Substitutions in a minibinder directed at a GRAM domain-containing protein

The target was a GRAM domain-containing protein from Nitrososphaerota, possibly a single domain of it. Its site comprised several strands with neighbouring loops and a short stretch of helix. All structures and effects on binding described here came from computational prediction, not from experiment.

Target sequence: MSEPHEGNYIEKRITLKSNRVFLLKFIEFHNGCFVSLSEDLCKIGGVHVSVASNNRTQSARVIPNIRDPVFTKTLSEKISLMINGIVITNFNNKNPMSLPEMQEIMNEVLKLLEVKTSD

Starting binder sequence: PRPEMTPELKRESVALLRKMKRIVEEHPNELFGQSPEFQPEPGSPEQKAAVAEASAGLQSLIRALQ

Folding the sequences together gives this model.
Amino acid sequence: MSEPHEGNYIEKRITLKSNRVFLLKFIEFHNGCFVSLSEDLCKIGGVHVSVASNNRTQSARVIPNIRDPVFTKTLSEKISLMINGIVITNFNNKNPMSLPEMQEIMNEVLKLLEVKTSD
Amino acid sequence: PRPEMTPELKRESVALLRKMKRIVEEHPNELFGQSPEFQPEPGSPEQKAAVAEASAGLQSLIRALQ
């Protein structure tokens, strides 16, 4: 059973149509957020740090994601367009991501963040 | 539309980015040792390239907020 939805912490289990399972953890801070998506086990994978200003985003790859070198960057930058401050994104996958799998994860994250940021 | 960062938030963010940049530059073995897949040998060209990329990226973020 996942914990209740708190204002500064969210945990959600995402099961893709491919039956792959990712644990989403989101922690909001006054000066940014930490977003983690990890397949099966909660591990550090690829790590990006991003910021956005005036609808422009930039990111730094701090720890490379060898199995999917592009998706972590894309995810981090999209989140940073919705969150003020520093966005730290962890993405750990066991196998390469397919385009439909990336879309499913992106949709789940954006849906969650739209609820939080629309207030 | 998303509100612009305040000067105070920008200042706090720059300070944090500078600390992250320092950690990447001064403690790369400990940093990359956390990754299950990317563990370059200490001092290797691969490690130096990853440090340089992260350092340059973090510096670019700092400039974007100043």
């Amino acid at each position: 059973m996942s914990e209740p939805h708190e204002g500064n912490y969210i945990e959600k289990r995402i099961t893709l149509k491919s039956n792959r399972v990712f644990l989403l953890k989101f922690i909001e801070f006054h000066n940014g957020c930490f977003v983690s998506l990890s397949e099966d086990l909660c591990k550090i994978g690829g790590v990006h740090v991003s910021v956005a200003s005036n609808n422009r985003t930039q990111s730094a790859r701090v720890i490379p994601n060898i199995r999917d070198p592009v998706f972590t960057k894309t995810l981090s930058e999209k989140i940073s367009l919705m969150i003020n401050g520093i966005v730290i994104t962890n993405f750990n996958n066991k196998n390469p991501m397919s385009l439909p799998e990336m879309q499913e994860i992106m949709n789940e994250v954006l849906k969650l963040l739209e609820v939080k940021t629309s207030d | 539309p998303r509100p612009e960062m305040t000067p105070e938030l920008k200042r706090e963010s720059v300070a944090l980015l500078r600390k992250m940049k320092r950690i990447v530059e001064e403690h790369p073995n400990e940093l990359f040792g956390q990754s299950p897949e990317f563990q370059p040998e200490p001092g290797s060209p691969e490690q130096k390239a990853a440090v340089a990329e992260a350092s340059a990226g973090l510096q670019s973020l700092i400039r974007a907020l100043q």

The 66-residue binder initially laid its first helix against target I86 and I88, its second against target V62 and I63, and its third across target V49, V51 and Q58 to R61. Each step altered the best design so far, termed the incumbent.

For the E12A, L61Q, L65P variant of step 1, binding probably deteriorated greatly. No reliable pose emerged. Binder L61 had covered target V49, V51 and Q58 to A60, while binder L65 touched target V51; E12 had been marginal. A polar glutamine on this greasy patch and a proline in the third helix were both plausible causes.

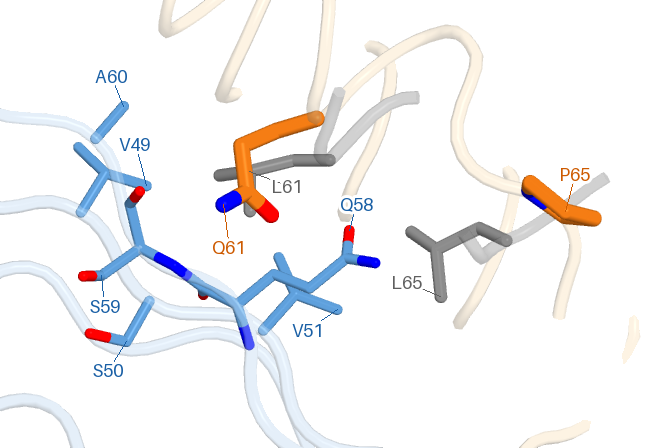
L61Q and L65P near target V49, V51 and Q58 to A60, with old side chains gray, new ones orange and target residues blue. Throughout, dashed lines are the polar contacts of just the one model drawn; the description keeps to bonds found in a majority of the models.

In step 2, the model suggested that R2L with M5F hindered recognition of the target. The complex could not be placed with confidence. In the binder's N-terminal loop, R2 had hydrogen-bonded to target A52, I83 and N84, which a leucine side chain cannot do, and M5 had rested on target G85.

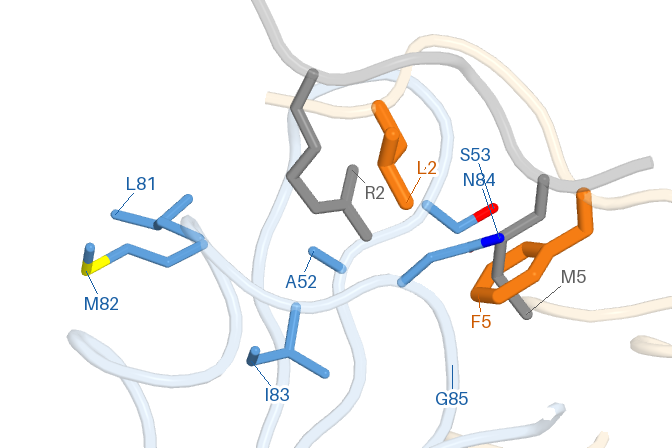
R2L and M5F beside target A52 and M82 to G85.

The M5K, S60T variant of step 3 was predicted to perform worse than the incumbent. Binder K5 exchanged contact with target G85 for a hydrogen bond to the target A52 backbone, while T60 lost the serine's bond to target Q58. Binder L61 and L65 also left target V51, so the new bond apparently did not offset the losses.

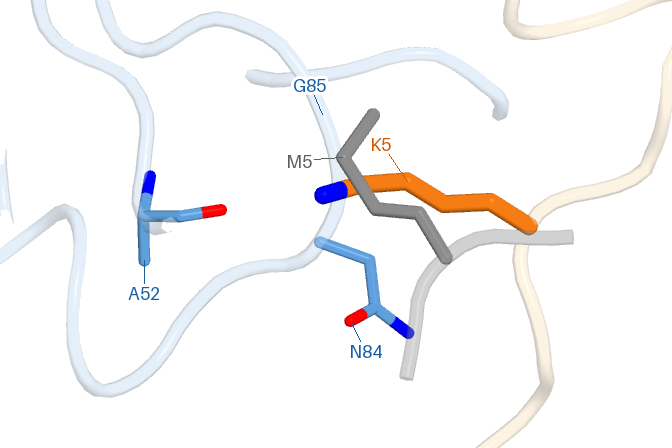
M5K with target A52, N84 and G85.

For the F32Y, P36A, E37A variant of step 4, binding probably improved. Binder Y32, in the second helix, kept target I63 and added a hydrogen bond to the target V62 backbone. In the following loop, A36 touched target K43 and bonded through its backbone to target I44 and R67; proline, which lacks an amide hydrogen, had only grazed the target. Binder A37 gave up a salt bridge to target R67 but met target G45 and N65 and formed a backbone bond with target I66. Binder S35 also bonded to target G45. Small residues seemingly let the backbones approach, although no substitution was isolated. All three were carried forward.

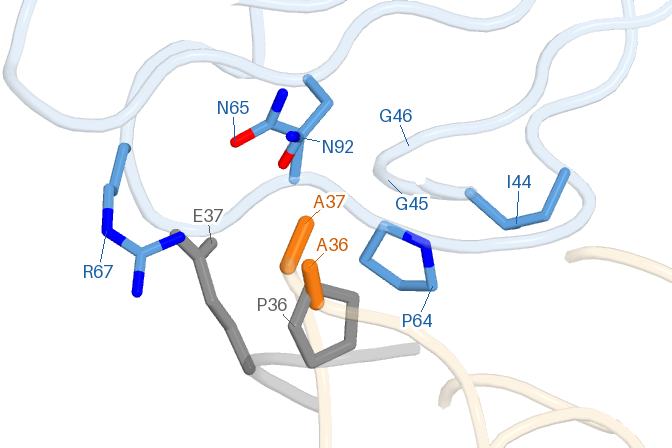
P36A and E37A among target I44, G45, P64, N65 and R67.

In step 5, the model suggested that R2D, L16F and L65F together strongly hindered recognition. Binder D2 retained none of the arginine's contacts. Binder F16 shifted from target I86 to I88, and F65 reached target I86 as well as V51, while binder M5, L9 and M20 each lost a contact. The larger rings may have displaced the first helix.

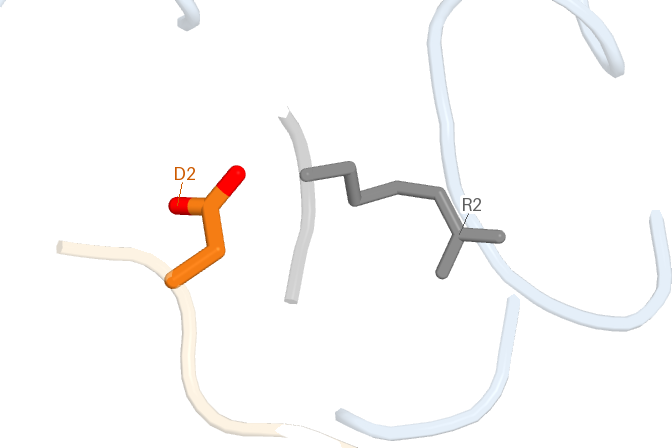
R2D, with the old binder laid onto the new pose and no target residue close enough to draw.

The R2L, M20L, N29D variant of step 6 was predicted to perform on par with the incumbent, which was retained. Binder L2 replaced hydrogen bonds with nonpolar contact along target L81 to N84, so arginine appeared dispensable here. Binder L20 merely brushed target V49, whereas methionine had reached both V49 and I88. Binder position 29 made no lasting contact in either form.

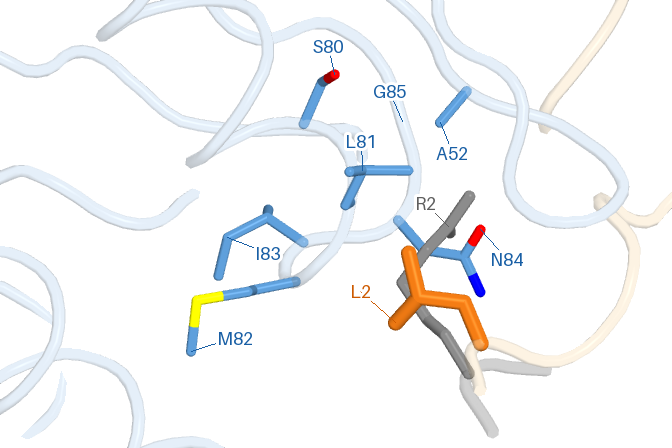
R2L alongside target A52 and L81 to N84.

For the M5F, Q39P variant of step 7, binding probably deteriorated. Binder F5 still lay on target G85, and P39 touched target I66, which glutamine had not steadily done. Binder L9 gained target H30, but R2 lost its hydrogen bond to target N84. These contacts did not clearly explain the decline, although both variants containing M5F fared poorly.

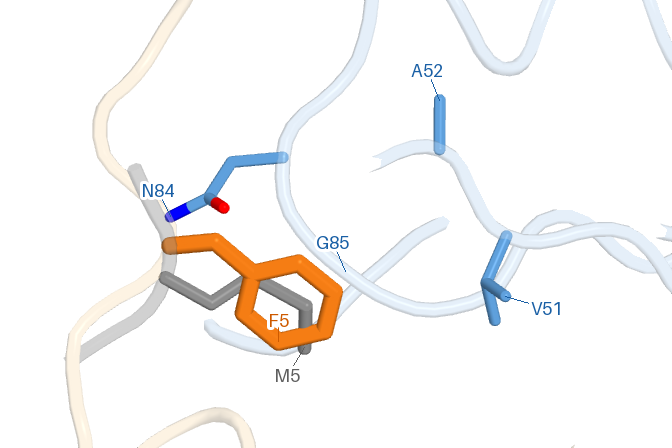
M5F near target V51, A52, N84 and G85.

In step 8, the model suggested that Q34M with Q39P greatly enhanced recognition. Binder M34, in the second helix, settled against target I44, which glutamine had scarcely reached. Binder P39 again met target I66, and Y32 gained target P64. A flexible, nonpolar methionine plausibly suited the isoleucine better than an amide did. The contrast with step 7 pointed towards M34, though M5F confounded that comparison. Both substitutions entered the incumbent.

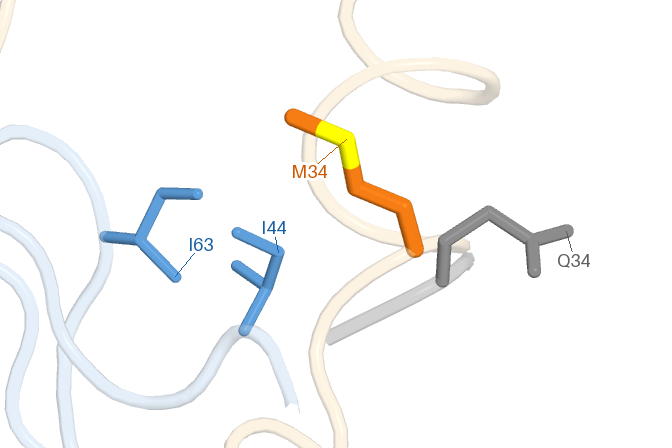
Q34M with target I44 and I63.

The E4K, A36E, S60A variant of step 9 was predicted to perform worse than the incumbent. Binder K4 lost the glutamate's hydrogen bonds to target S53 and N54, and A60 could not replace the serine's bond to target Q58. Binder E36 formed a salt bridge with target K43 and kept the backbone bond to target I44, but lost that to target R67. One charge pair apparently did not repay several hydrogen bonds.

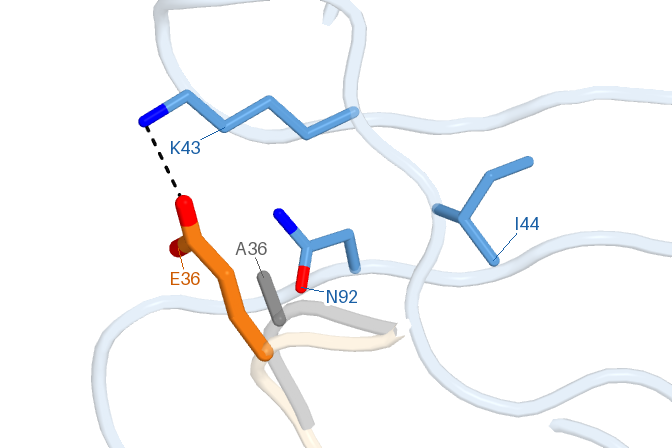
A36E beside target K43, I44 and N92.

For the R2V, Y32P, A37F variant of step 10, binding probably deteriorated severely. The model found no dependable pose. Binder R2 had lain against target M82 and I83. Proline removed the ring with which binder Y32 engaged target V62 to P64 and may have distorted the second helix, while phenylalanine may have been too large for the place of binder A37 beside target G45.

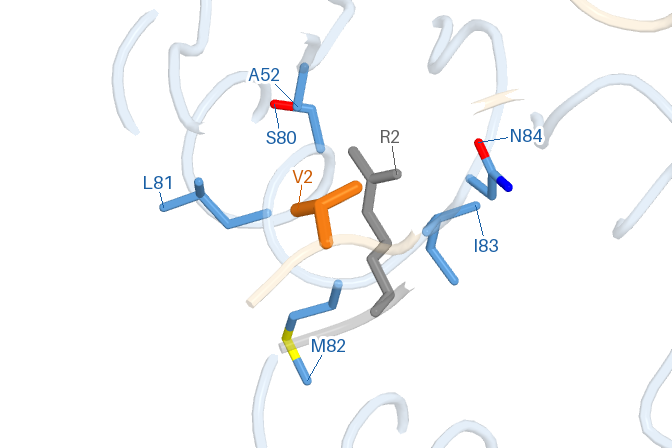
R2V near target A52 and L81 to N84.

In step 11, the model suggested that A36L, A37I and A54W together markedly hindered recognition. No credible arrangement was obtained. Binder A36 and A37 had bonded to the target backbone, and A54, in the third helix, had touched target V62. Enlarging these closely fitted alanines probably caused crowding.

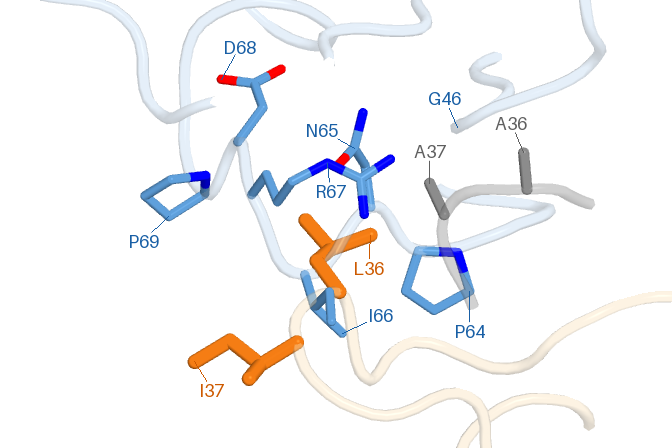
A36L and A37I, laid onto the earlier design's pose, near target G46 and P64 to R67.

The M34S, A37V, A54Y variant of step 12 was predicted to perform far worse than the incumbent. Its pose was likewise uncertain. Serine at binder position 34 was presumably too short and polar to cover target I44, and positions 37 and 54 again received more bulk. The individual effects could not be separated.

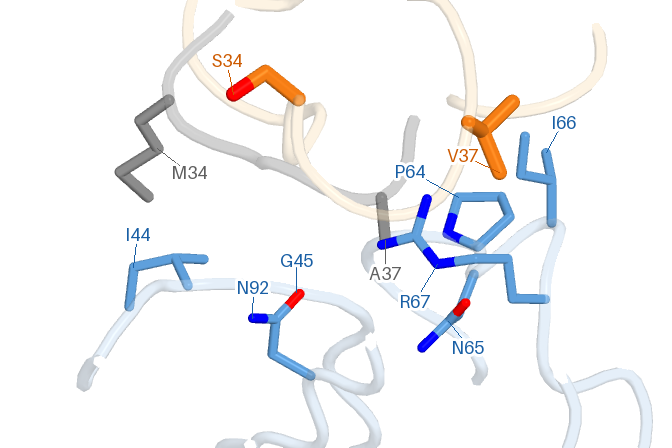
M34S and A37V, laid onto the earlier design's pose, near target I44, G45 and P64 to R67.

For the L16V, P39M variant of step 13, binding probably persisted about unchanged, and the incumbent stood. Binder V16 preserved the leucine's contact with target I86. Binder M39 did not hold target I66, and Y32 lost target P64. These contacts therefore seemed inessential, further suggesting that M34 supplied much of the gain in step 8.

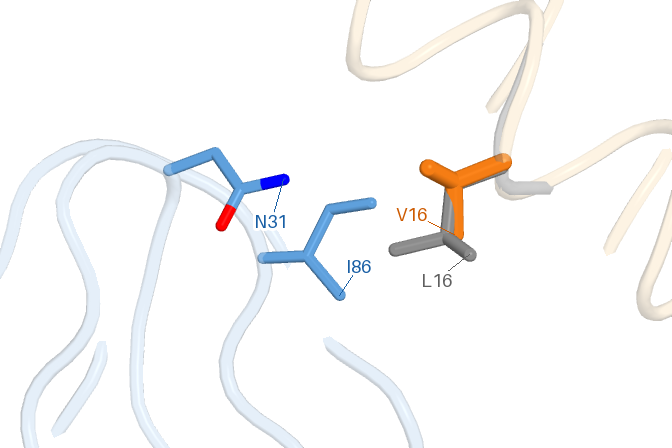
L16V with target N31 and I86.

In step 14, the model suggested that P1Y with L65W substantially hindered recognition. Binder position 1 remained peripheral. Binder W65 extended beyond target V51 to G85 and I86, but binder L9 lost target N31 and N84, and E4 lost its bond to the target N54 backbone. As in step 5, an aromatic residue here may have intruded on the first helix's footing.

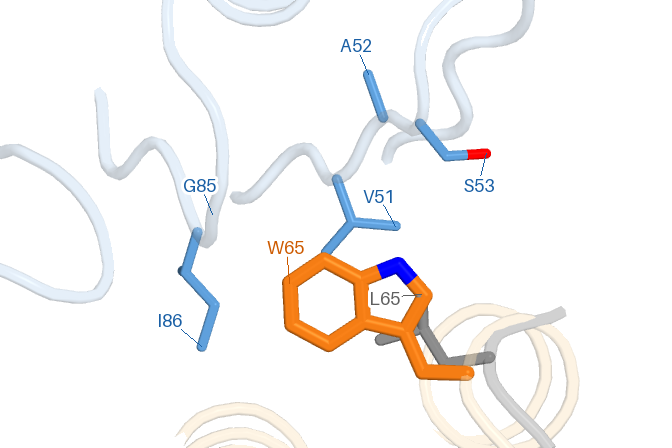
L65W among target V51, A52, G85 and I86.

The E12R, S35E, E53Q variant of step 15 was predicted to perform far worse than the incumbent. No convincing complex resulted. Binder E12 had hardly reached target N31, but S35 had bonded to the target G45 backbone and E53 had formed a salt bridge with target R61. Glutamate was probably a poor replacement for the short hydroxyl donor, and neutral glutamine could not maintain the charge pair.

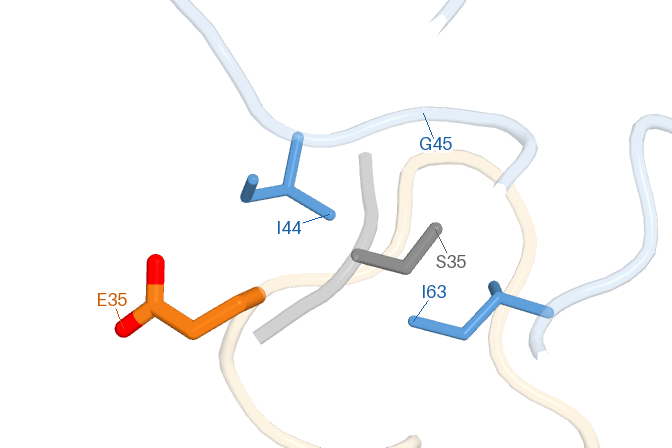
S35E beside target I44, G45 and I63.

For the M34L, A37D variant of step 16, binding probably deteriorated. Binder L34 only skimmed target I44, suggesting that methionine's reach mattered. Binder D37 formed a salt bridge with target R67 but lost the backbone bond to target I66, and S35 lost its bond to target G45. This largely reversed the exchange seen in step 4.

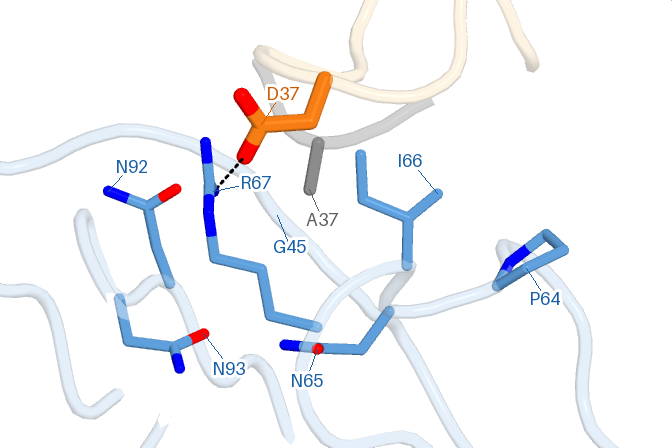
A37D among target G45 and P64 to R67.

The best design was that of step 8, carrying F32Y, Q34M, P36A, E37A and Q39P. It had a confidently modelled interface and was predicted to bind far better than the starting design.

Final binder sequence: PRPEMTPELKRESVALLRKMKRIVEEHPNELYGMSAAFPPEPGSPEQKAAVAEASAGLQSLIRALQ

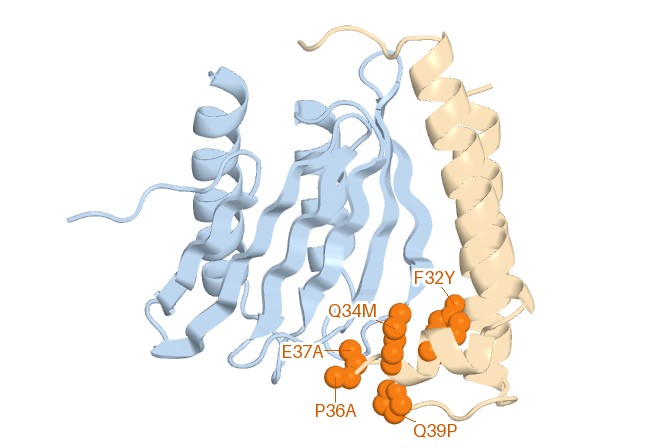
The final complex, with the target pale blue, the binder pale orange and side chains differing from the start as orange spheres.

Overall, the predictions favored a binder with methionine at position 34 against target I44, tyrosine at 32 along target V62 to P64, and a small-residue loop, S35, A36 and A37, hydrogen-bonded to target I44, G45, I66 and R67. They also favored retaining alanine at 54 against target V62, leucines at 61 and 65 over target V49 and V51, and an aliphatic residue at 16 on target I86. Binder E4, E53 and S60 supplied polar links to target S53 and N54, R61, and Q58, respectively, whereas positions 2 and 39 tolerated some variation. Because substitutions were always combined, the cautions remained inferences: avoid bulk at 36, 37 and 54, aromatics at 5 and 65, prolines within the contacting helices, and salt bridges gained at the expense of backbone hydrogen bonds.